# Designing a binder for ferrous iron transport protein A

The target was ferrous iron transport protein A: MPDRNNHMTLAELRNGMRADITAMNASDPGIIRLMTLGLVEGVAVEFRNAAIGGDPIEVSVFGASVSVRLDQARQIEVSPLEP

The starting minibinder was: SLDKIEEFLEKADEIIDKNRGDRKVLLKIQKGLQKLLEFFAYIEEQKSGGKPPPEPPFEFDNKVDFEKMSEEDLFFLLKARIKMLKRQVKKLSQ

Computed backbone of the complex, before any changes:
Amino acid sequence: MPDRNNHMTLAELRNGMRADITAMNASDPGIIRLMTLGLVEGVAVEFRNAAIGGDPIEVSVFGASVSVRLDQARQIEVSPLEP
Amino acid sequence: SLDKIEEFLEKADEIIDKNRGDRKVLLKIQKGLQKLLEFFAYIEEQKSGGKPPPEPPFEFDNKVDFEKMSEEDLFFLLKARIKMLKRQVKKLSQ
């Protein structure tokens, strides 16, 4: 019986969660701009914080913070990592 | 040309493999890859007829400091970026 594909995006990370980036929409200039900041497929990210109102979120990439707006975070697929 | 970009990526891949403990070399390659990523972002903006993304996020530091990265992390980032850029070049050359 095949598993249901439980699509998870960067927008769904919460406190203490880490994940690997599995796909990014390279046809969206905003997503490519995030790539210039260090987010690429295969890279681990960790949820750090969210602004008041929950948007944007702050994630850690290579030990540094990167802000991501939720409408962009929904375009970045991730796979959760175990602690 | 795409051929020149592909040649650069192959050479960059070799250089970082041969110099993975040399921070100065890795940072130099990173700057070149950064410019190439910005070029592809520009191309994708032109294709969409689209406008730049709205305002930048306002409350968090929006910058990875590549000069403070460990050599191991920097090497991993460069390999990932080269892999992604090679994929973009293949996509454009079809």

All structures and all shifts in binding described here came from computation, and none was checked by experiment.

## Helices 3 and 4 of the binder

We began by changing the binder's Pro57, in helix 3, to Leu, and the variant ranked lower than the starting design. Neither molecule could be placed on the target with confidence, so there were no dependable contacts to explain the difference. The starting design remained our baseline.

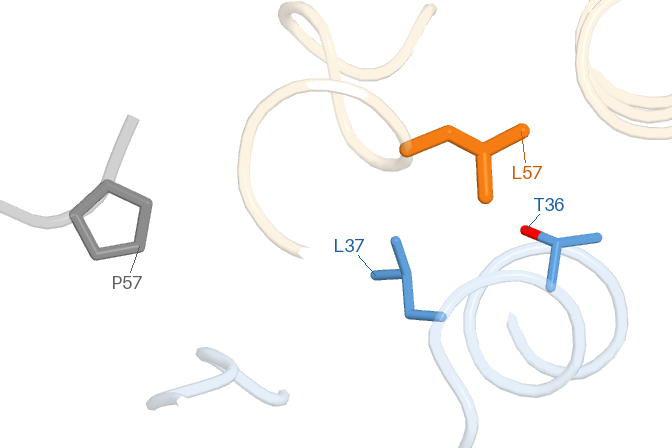
Pro57 to Leu near target Thr36 and Leu37, with the old binder laid onto the new pose; in the close-ups, the old side chain is gray, the new one orange and the target's residues blue. Dashes in these pictures mark polar contacts in a single prediction; some don't hold up in repeat predictions, and the text doesn't count them.

Next came Arg81 to Gln, in binder helix 4, and predicted affinity increased greatly. For the first time the binder had a well-defined position on the target. Gln81 made a hydrogen bond to the backbone of target Met35 and rested against target Val40.

Why might that matter so much? Glutamine can satisfy a backbone group without bringing a charge into a largely nonpolar patch, whereas arginine is longer and costly to shield from water. That is an inference, since we had no reliable picture of Arg81 at the interface. This variant became the baseline.

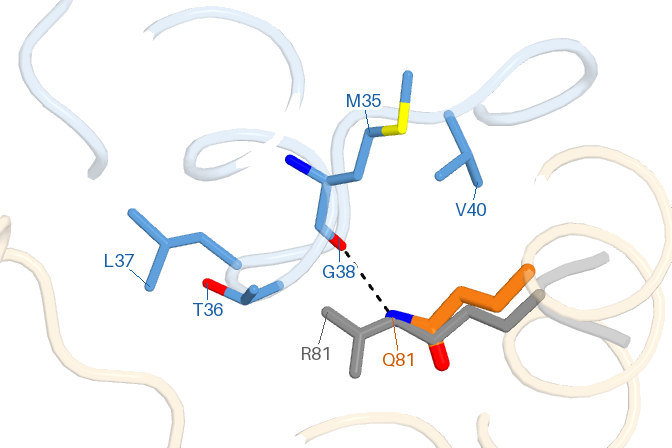
Arg81 to Gln, with target Met35, Thr36, Leu37, Gly38 and Val40.

On the same helix, Phe76 to Glu was predicted to diminish binding. The binder's phenylalanine had lain across target Gly42, Val43 and Phe62, and the glutamate reached only Phe62. A carboxylate is a poor partner for nonpolar groups like these, which probably accounted for the loss. We kept Phe76.

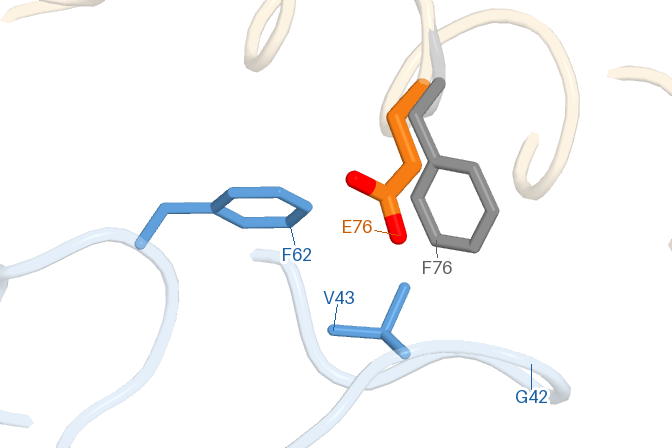
Phe76 to Glu, with target Gly42, Val43 and Phe62.

The following variant combined Asp13 to Glu, Pro56 to Phe and Phe76 to Glu, and it ranked far lower than the baseline. Binder position 13, in helix 1, had no lasting contact with the target in either form. In a binder loop, Phe56 met target Gly30, where the proline had made no consistent contact. Glu76 again retained only target Phe62.

We had already seen Glu76 do harm in the predictions, but the larger drop here could not be pinned on any one change. None was kept.

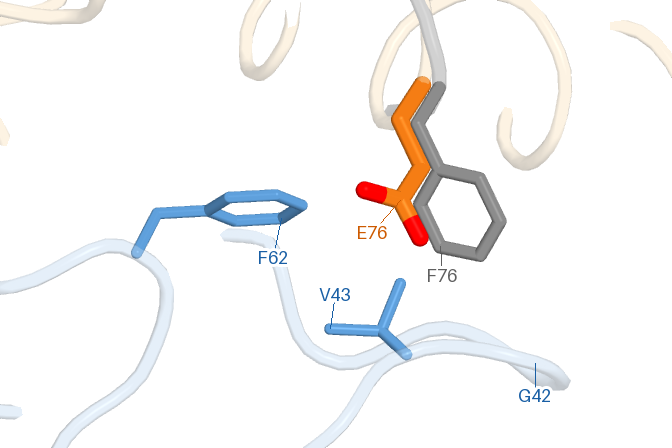
Phe76 to Glu within the three-change variant, with target Gly42, Val43 and Phe62.

## Binder helix 2, the target's Pro29 surface and neighboring sites

Moving to binder helix 2, we tried Glu44 to Ala, which was expected to hurt binding. The glutamate had stretched along target Ser27, Pro29 and Ile32, where a loop runs into a helix. Alanine touched only Pro29. Remember that glutamate has a short hydrocarbon stem beneath its charge, and trimming the side chain probably left this surface poorly covered. Glu44 stayed.

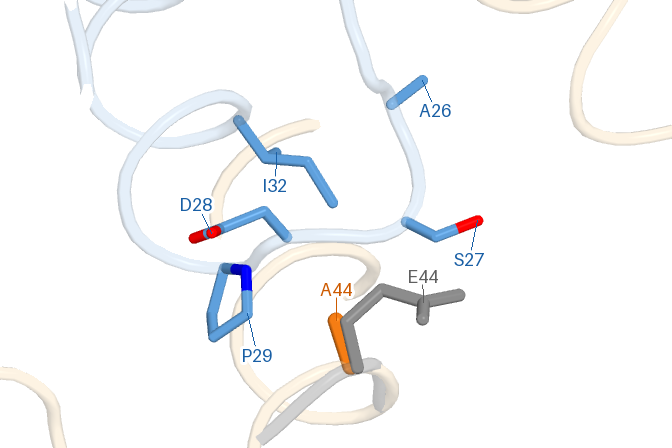
Glu44 to Ala, with target Ala26, Ser27, Asp28, Pro29 and Ile32.

Then we took Glu44 to Gln, Phe60 to Leu and Asn62 to Ser together, and predicted affinity decreased sharply. Gln44 preserved the contacts with target Ser27, Pro29 and Ile32. In binder helix 3, Phe60 had grazed target Ser67 and Arg69, while Leu60 grazed only Ser67.

The most visible loss was in the next binder loop. Asn62 had sat against target Leu37 and Val66 and hydrogen-bonded to the backbone of target Ser67, but the shorter serine held only Val66. That was a plausible cause, although the missing charge at 44 or the missing ring at 60 could also have mattered. The baseline stood.

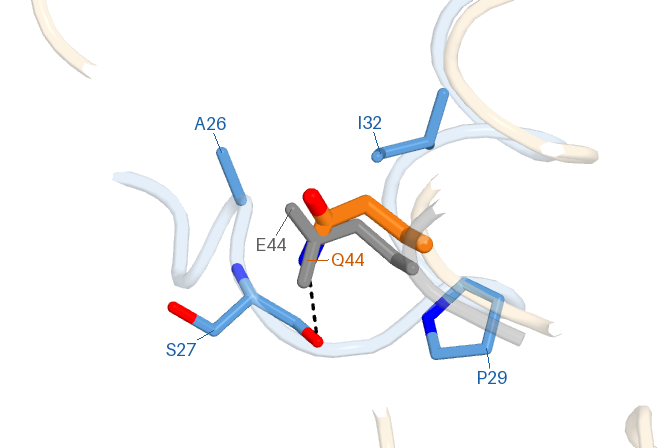
Glu44 to Gln within the three-change variant, with target Ala26, Ser27, Pro29 and Ile32.

Back on binder helix 4, Ala80 to Leu was predicted to be neutral. Alanine had contacted target Val40, and leucine extended to Gly42 as well. Meanwhile, the binder's Phe76 lost its contact with target Val43. The larger side chain seemed to trade one contact for another, and we stayed with alanine.

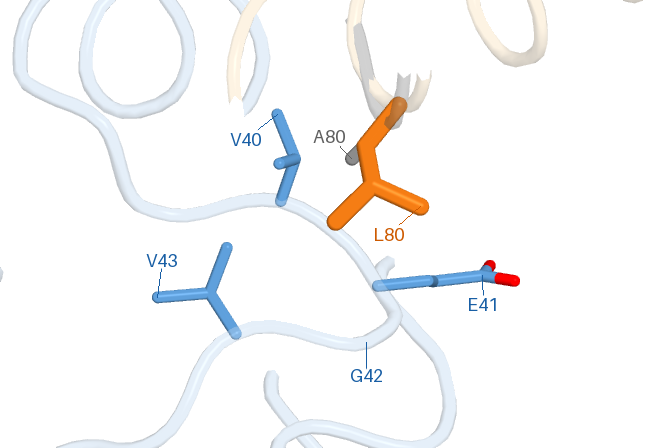
Ala80 to Leu, with target Val40, Glu41, Gly42 and Val43.

A variant carrying Glu45 to Asp, Asn62 to Tyr and Phe76 to His was predicted to be strongly deleterious. In binder helix 2, Asp45 did what the glutamate had done, contacting target Pro29 and forming a salt bridge with target Arg33. Tyr62, however, gave up the asparagine's contacts with target Leu37, Val66 and the Ser67 backbone, and merely brushed Ser65. His76 lost target Phe62 and only skimmed Gly42 and Val43.

So the binder had loosened its hold in both the loop and helix 4, and we could not apportion the damage. These changes were dropped.

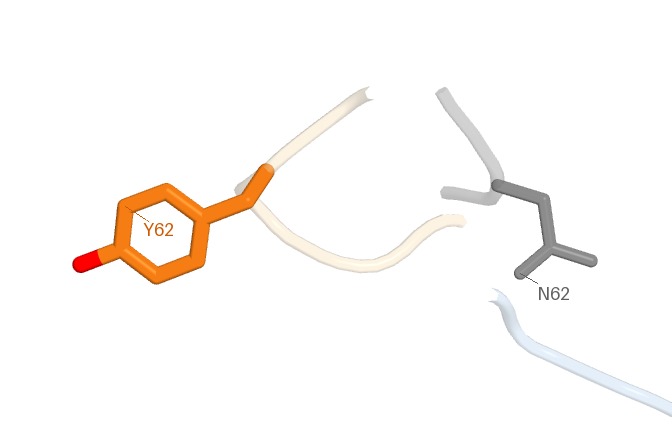
Asn62 to Tyr, with the old binder laid onto the new pose and no target residue near enough to be drawn.

With Glu44 to Lys on its own, the design ranked far lower. Lysine still lay against target Pro29 and Ile32, but it missed Ser27. Notice that the outcome was severe even though much of the contact survived, so length alone was not enough. The position seemed to prefer glutamate's particular shape or charge, though no salt bridge from Glu44 appeared to explain that. We retained the glutamate.

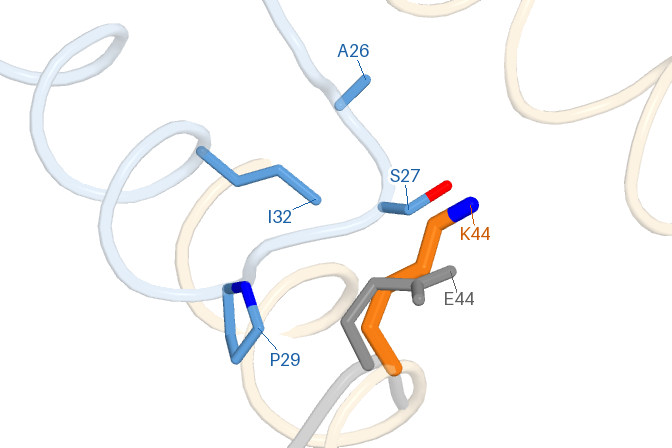
Glu44 to Lys, with target Ala26, Ser27, Pro29 and Ile32.

## The far end of binder helix 4

Met84 to Ala was predicted to boost binding. The binder's methionine had pressed against target Met35, Val40 and Glu41, whereas alanine made only light contact with Met35 and Val40. Farther along the helix, the binder's Lys91 gained a hydrogen bond to the backbone of target Ala26.

How could less contact be an advantage? One reading is that methionine had been propping the helix away from the target, and that a small side chain let its end settle. Ala84 joined Gln81 in the baseline.

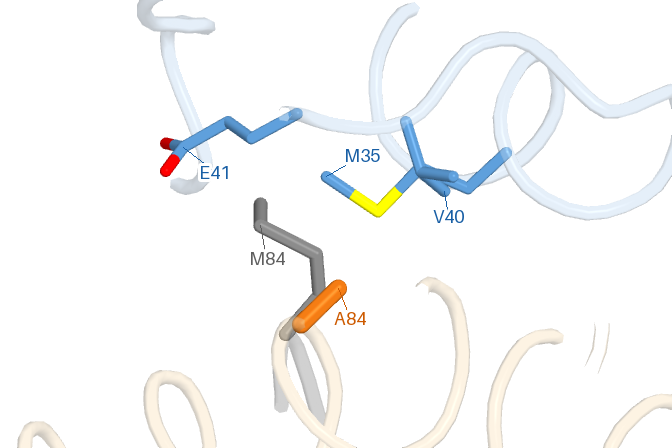
Met84 to Ala, with target Met35, Val40 and Glu41.

One turn farther on, Gln88 to Leu left predicted affinity about the same. The glutamine had been at the fringe of target Ala26 and Ile32, and leucine made firmer contact with Ile32 alone. The pairing of nonpolar side chains was chemically reasonable, but it brought no clear gain, and the baseline did not move.

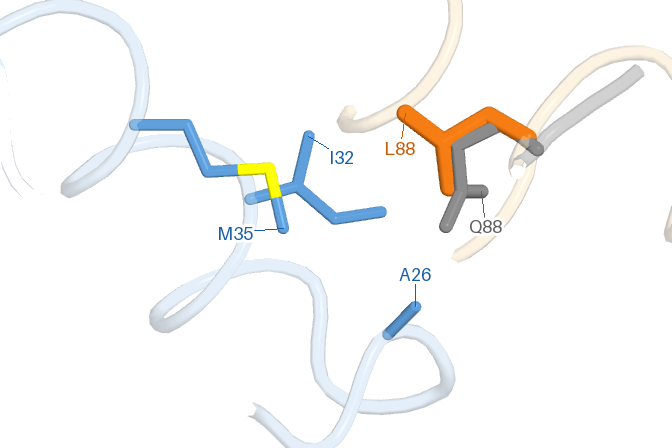
Gln88 to Leu, with target Ala26, Ile32 and Met35.

## Around the target's Arg33, Thr36 and Phe62

We then changed Glu38 to Ile, Phe40 to Ile and Glu44 to Ile, all in binder helix 2, and the set was expected to hurt binding badly. Glu38 had formed a salt bridge with target Arg33, while Ile38 had no sustained target contact. Position 40 only grazed target Ile32, before and after. Ile44 kept target Pro29 and Ile32 but lost Ser27.

Elsewhere, the binder's Leu37 gained contact with target Ile32, and its Lys91 lost the hydrogen bonds to target Ser27 and the Ala26 backbone. Polar contacts had given way to nonpolar ones, though no single change could be blamed. We kept none of them.

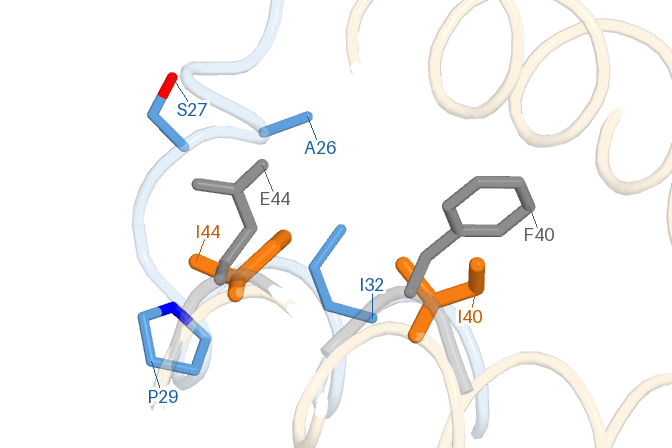
Glu44 to Ile and Phe40 to Ile, with target Ala26, Ser27, Pro29 and Ile32.

In binder helix 4, Leu77 to Ser brought a large decrease in predicted affinity. Leucine had spanned target Gly38 and Phe62, and serine reached only Phe62. The effects spread: binder Gln34 lost target Thr36, and binder Phe76 lost target Gly42 and Val43. New contacts, from binder Phe66 to target Leu37 and from binder Ala84 to target Val40, did not compensate.

Glycine has no side chain, so a partner needs some bulk to cover it. A small, polar serine probably could not fill that space, and we left Leu77 in place.

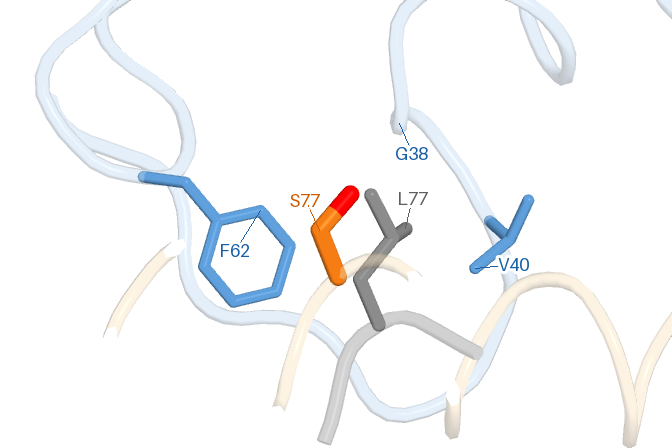
Leu77 to Ser, with target Gly38, Val40 and Phe62.

Changing the binder's Leu37 to Arg, in helix 2, was predicted to be highly deleterious. The leucine had nestled against target Met35 and Thr36, and with arginine the binder no longer had a reliable placement at all. Most likely, this snug site could not accommodate a long, charged side chain. The baseline kept its leucine.

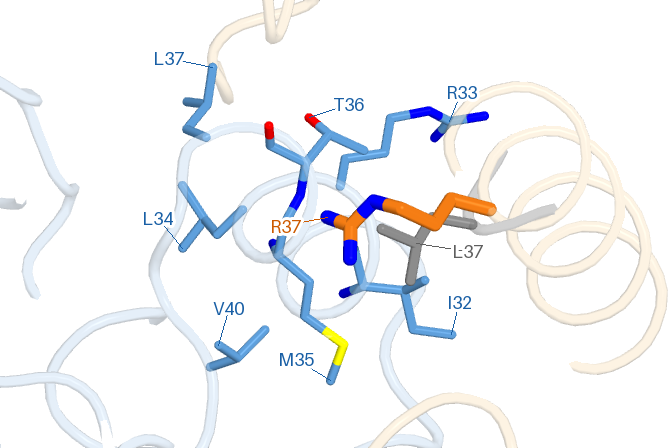
Leu37 to Arg, with the variant laid onto the earlier design's pose and target residues including Ile32, Arg33, Met35 and Thr36.

Right next door, Glu38 to Arg ranked about level with the baseline. The salt bridge with target Arg33 disappeared, and the new arginine only brushed target Thr36. At the same time, binder Gln34 gained a hydrogen bond to the backbone of that threonine, and binder Phe60 gained contact with target Glu58. Those gains may have offset the loss, or the salt bridge may have been worth little. It was evidently dispensable in this model, but with no advantage to the change, Glu38 remained.

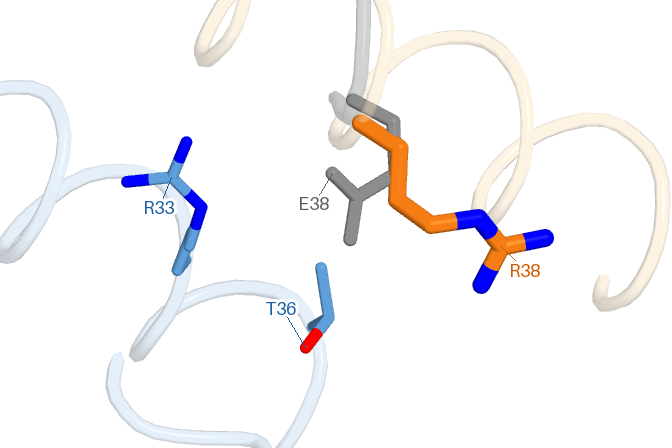
Glu38 to Arg, with target Arg33 and Thr36.

Pro56 to Phe, Leu77 to Met and Gln88 to Leu, made together, were predicted to be beneficial. In its binder loop, Phe56 lightly touched target Arg69, where proline had had no regular partner. Met77 covered target Gly38 and Phe62 as leucine had, consistent with a need for nonpolar bulk there. Leu88 again sat against target Ile32. Elsewhere, binder Ala84 settled more firmly on target Val40, while binder Phe76 lost target Gly42 and Val43.

Leu88 had been neutral alone, and the other two changes were never isolated, so the credit belonged to the combination. All three entered the baseline.

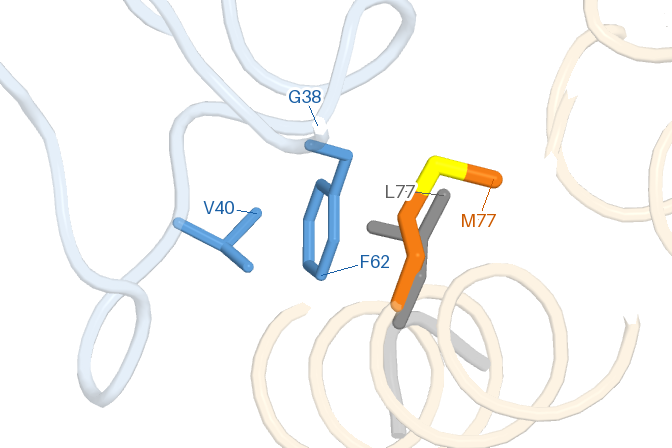
Leu77 to Met within the three-change variant, with target Gly38, Val40 and Phe62.

## The whole interface

That last variant was the best overall. It carried Pro56 to Phe, Leu77 to Met, Arg81 to Gln, Met84 to Ala and Gln88 to Leu, ranked far higher than the start, and had a confidently predicted interface.

Its sequence was: SLDKIEEFLEKADEIIDKNRGDRKVLLKIQKGLQKLLEFFAYIEEQKSGGKPPPEFPFEFDNKVDFEKMSEEDLFFMLKAQIKALKRLVKKLSQ

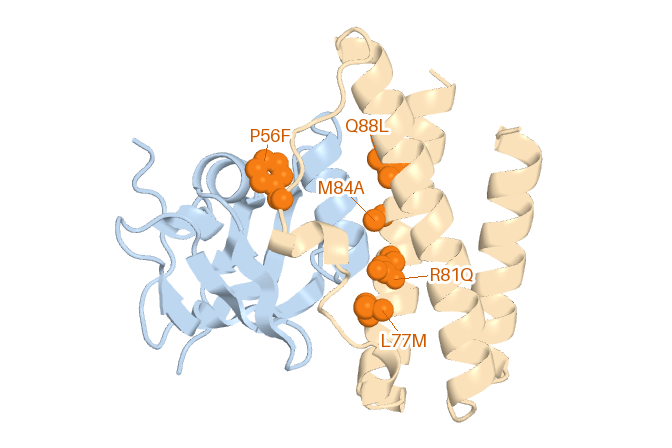
The whole final complex, with the target pale blue, the binder pale orange and the side chains that differ from the start shown as orange spheres.

So what did this target want? The predictions favored a binder whose helices 2 and 4 covered the target helix running from Pro29 to Leu37 and the nearby Gly38, Val40 and Phe62. On helix 4, they favored Gln81 for its hydrogen bond to the target's Met35 backbone, a small residue at 84 facing target Val40, and Leu or Met at 77 over target Gly38 and Phe62. Phe was preferred to Glu at 76, although its contacts with target Gly42 and Val43 proved expendable. Binder Arg87 paired with target Glu41, and binder Lys91 with target Ala26 and Ser27, but neither was varied.

On helix 2, the predictions favored Leu37 against target Met35 and Thr36, and Glu44 along target Ser27, Pro29 and Ile32. The binder's Glu38 and Glu45 both paired with target Arg33, though position 38 also tolerated Arg. The binder's Asn62 looked worth keeping, on evidence from combined changes only.

What the predictions advised against was Arg at binder positions 37 and 81, Glu at 76, Ser at 77, Met at 84, and Ala or Lys at 44. Simply adding nonpolar contact, with leucine at 80 or 88 alone, earned no predicted gain.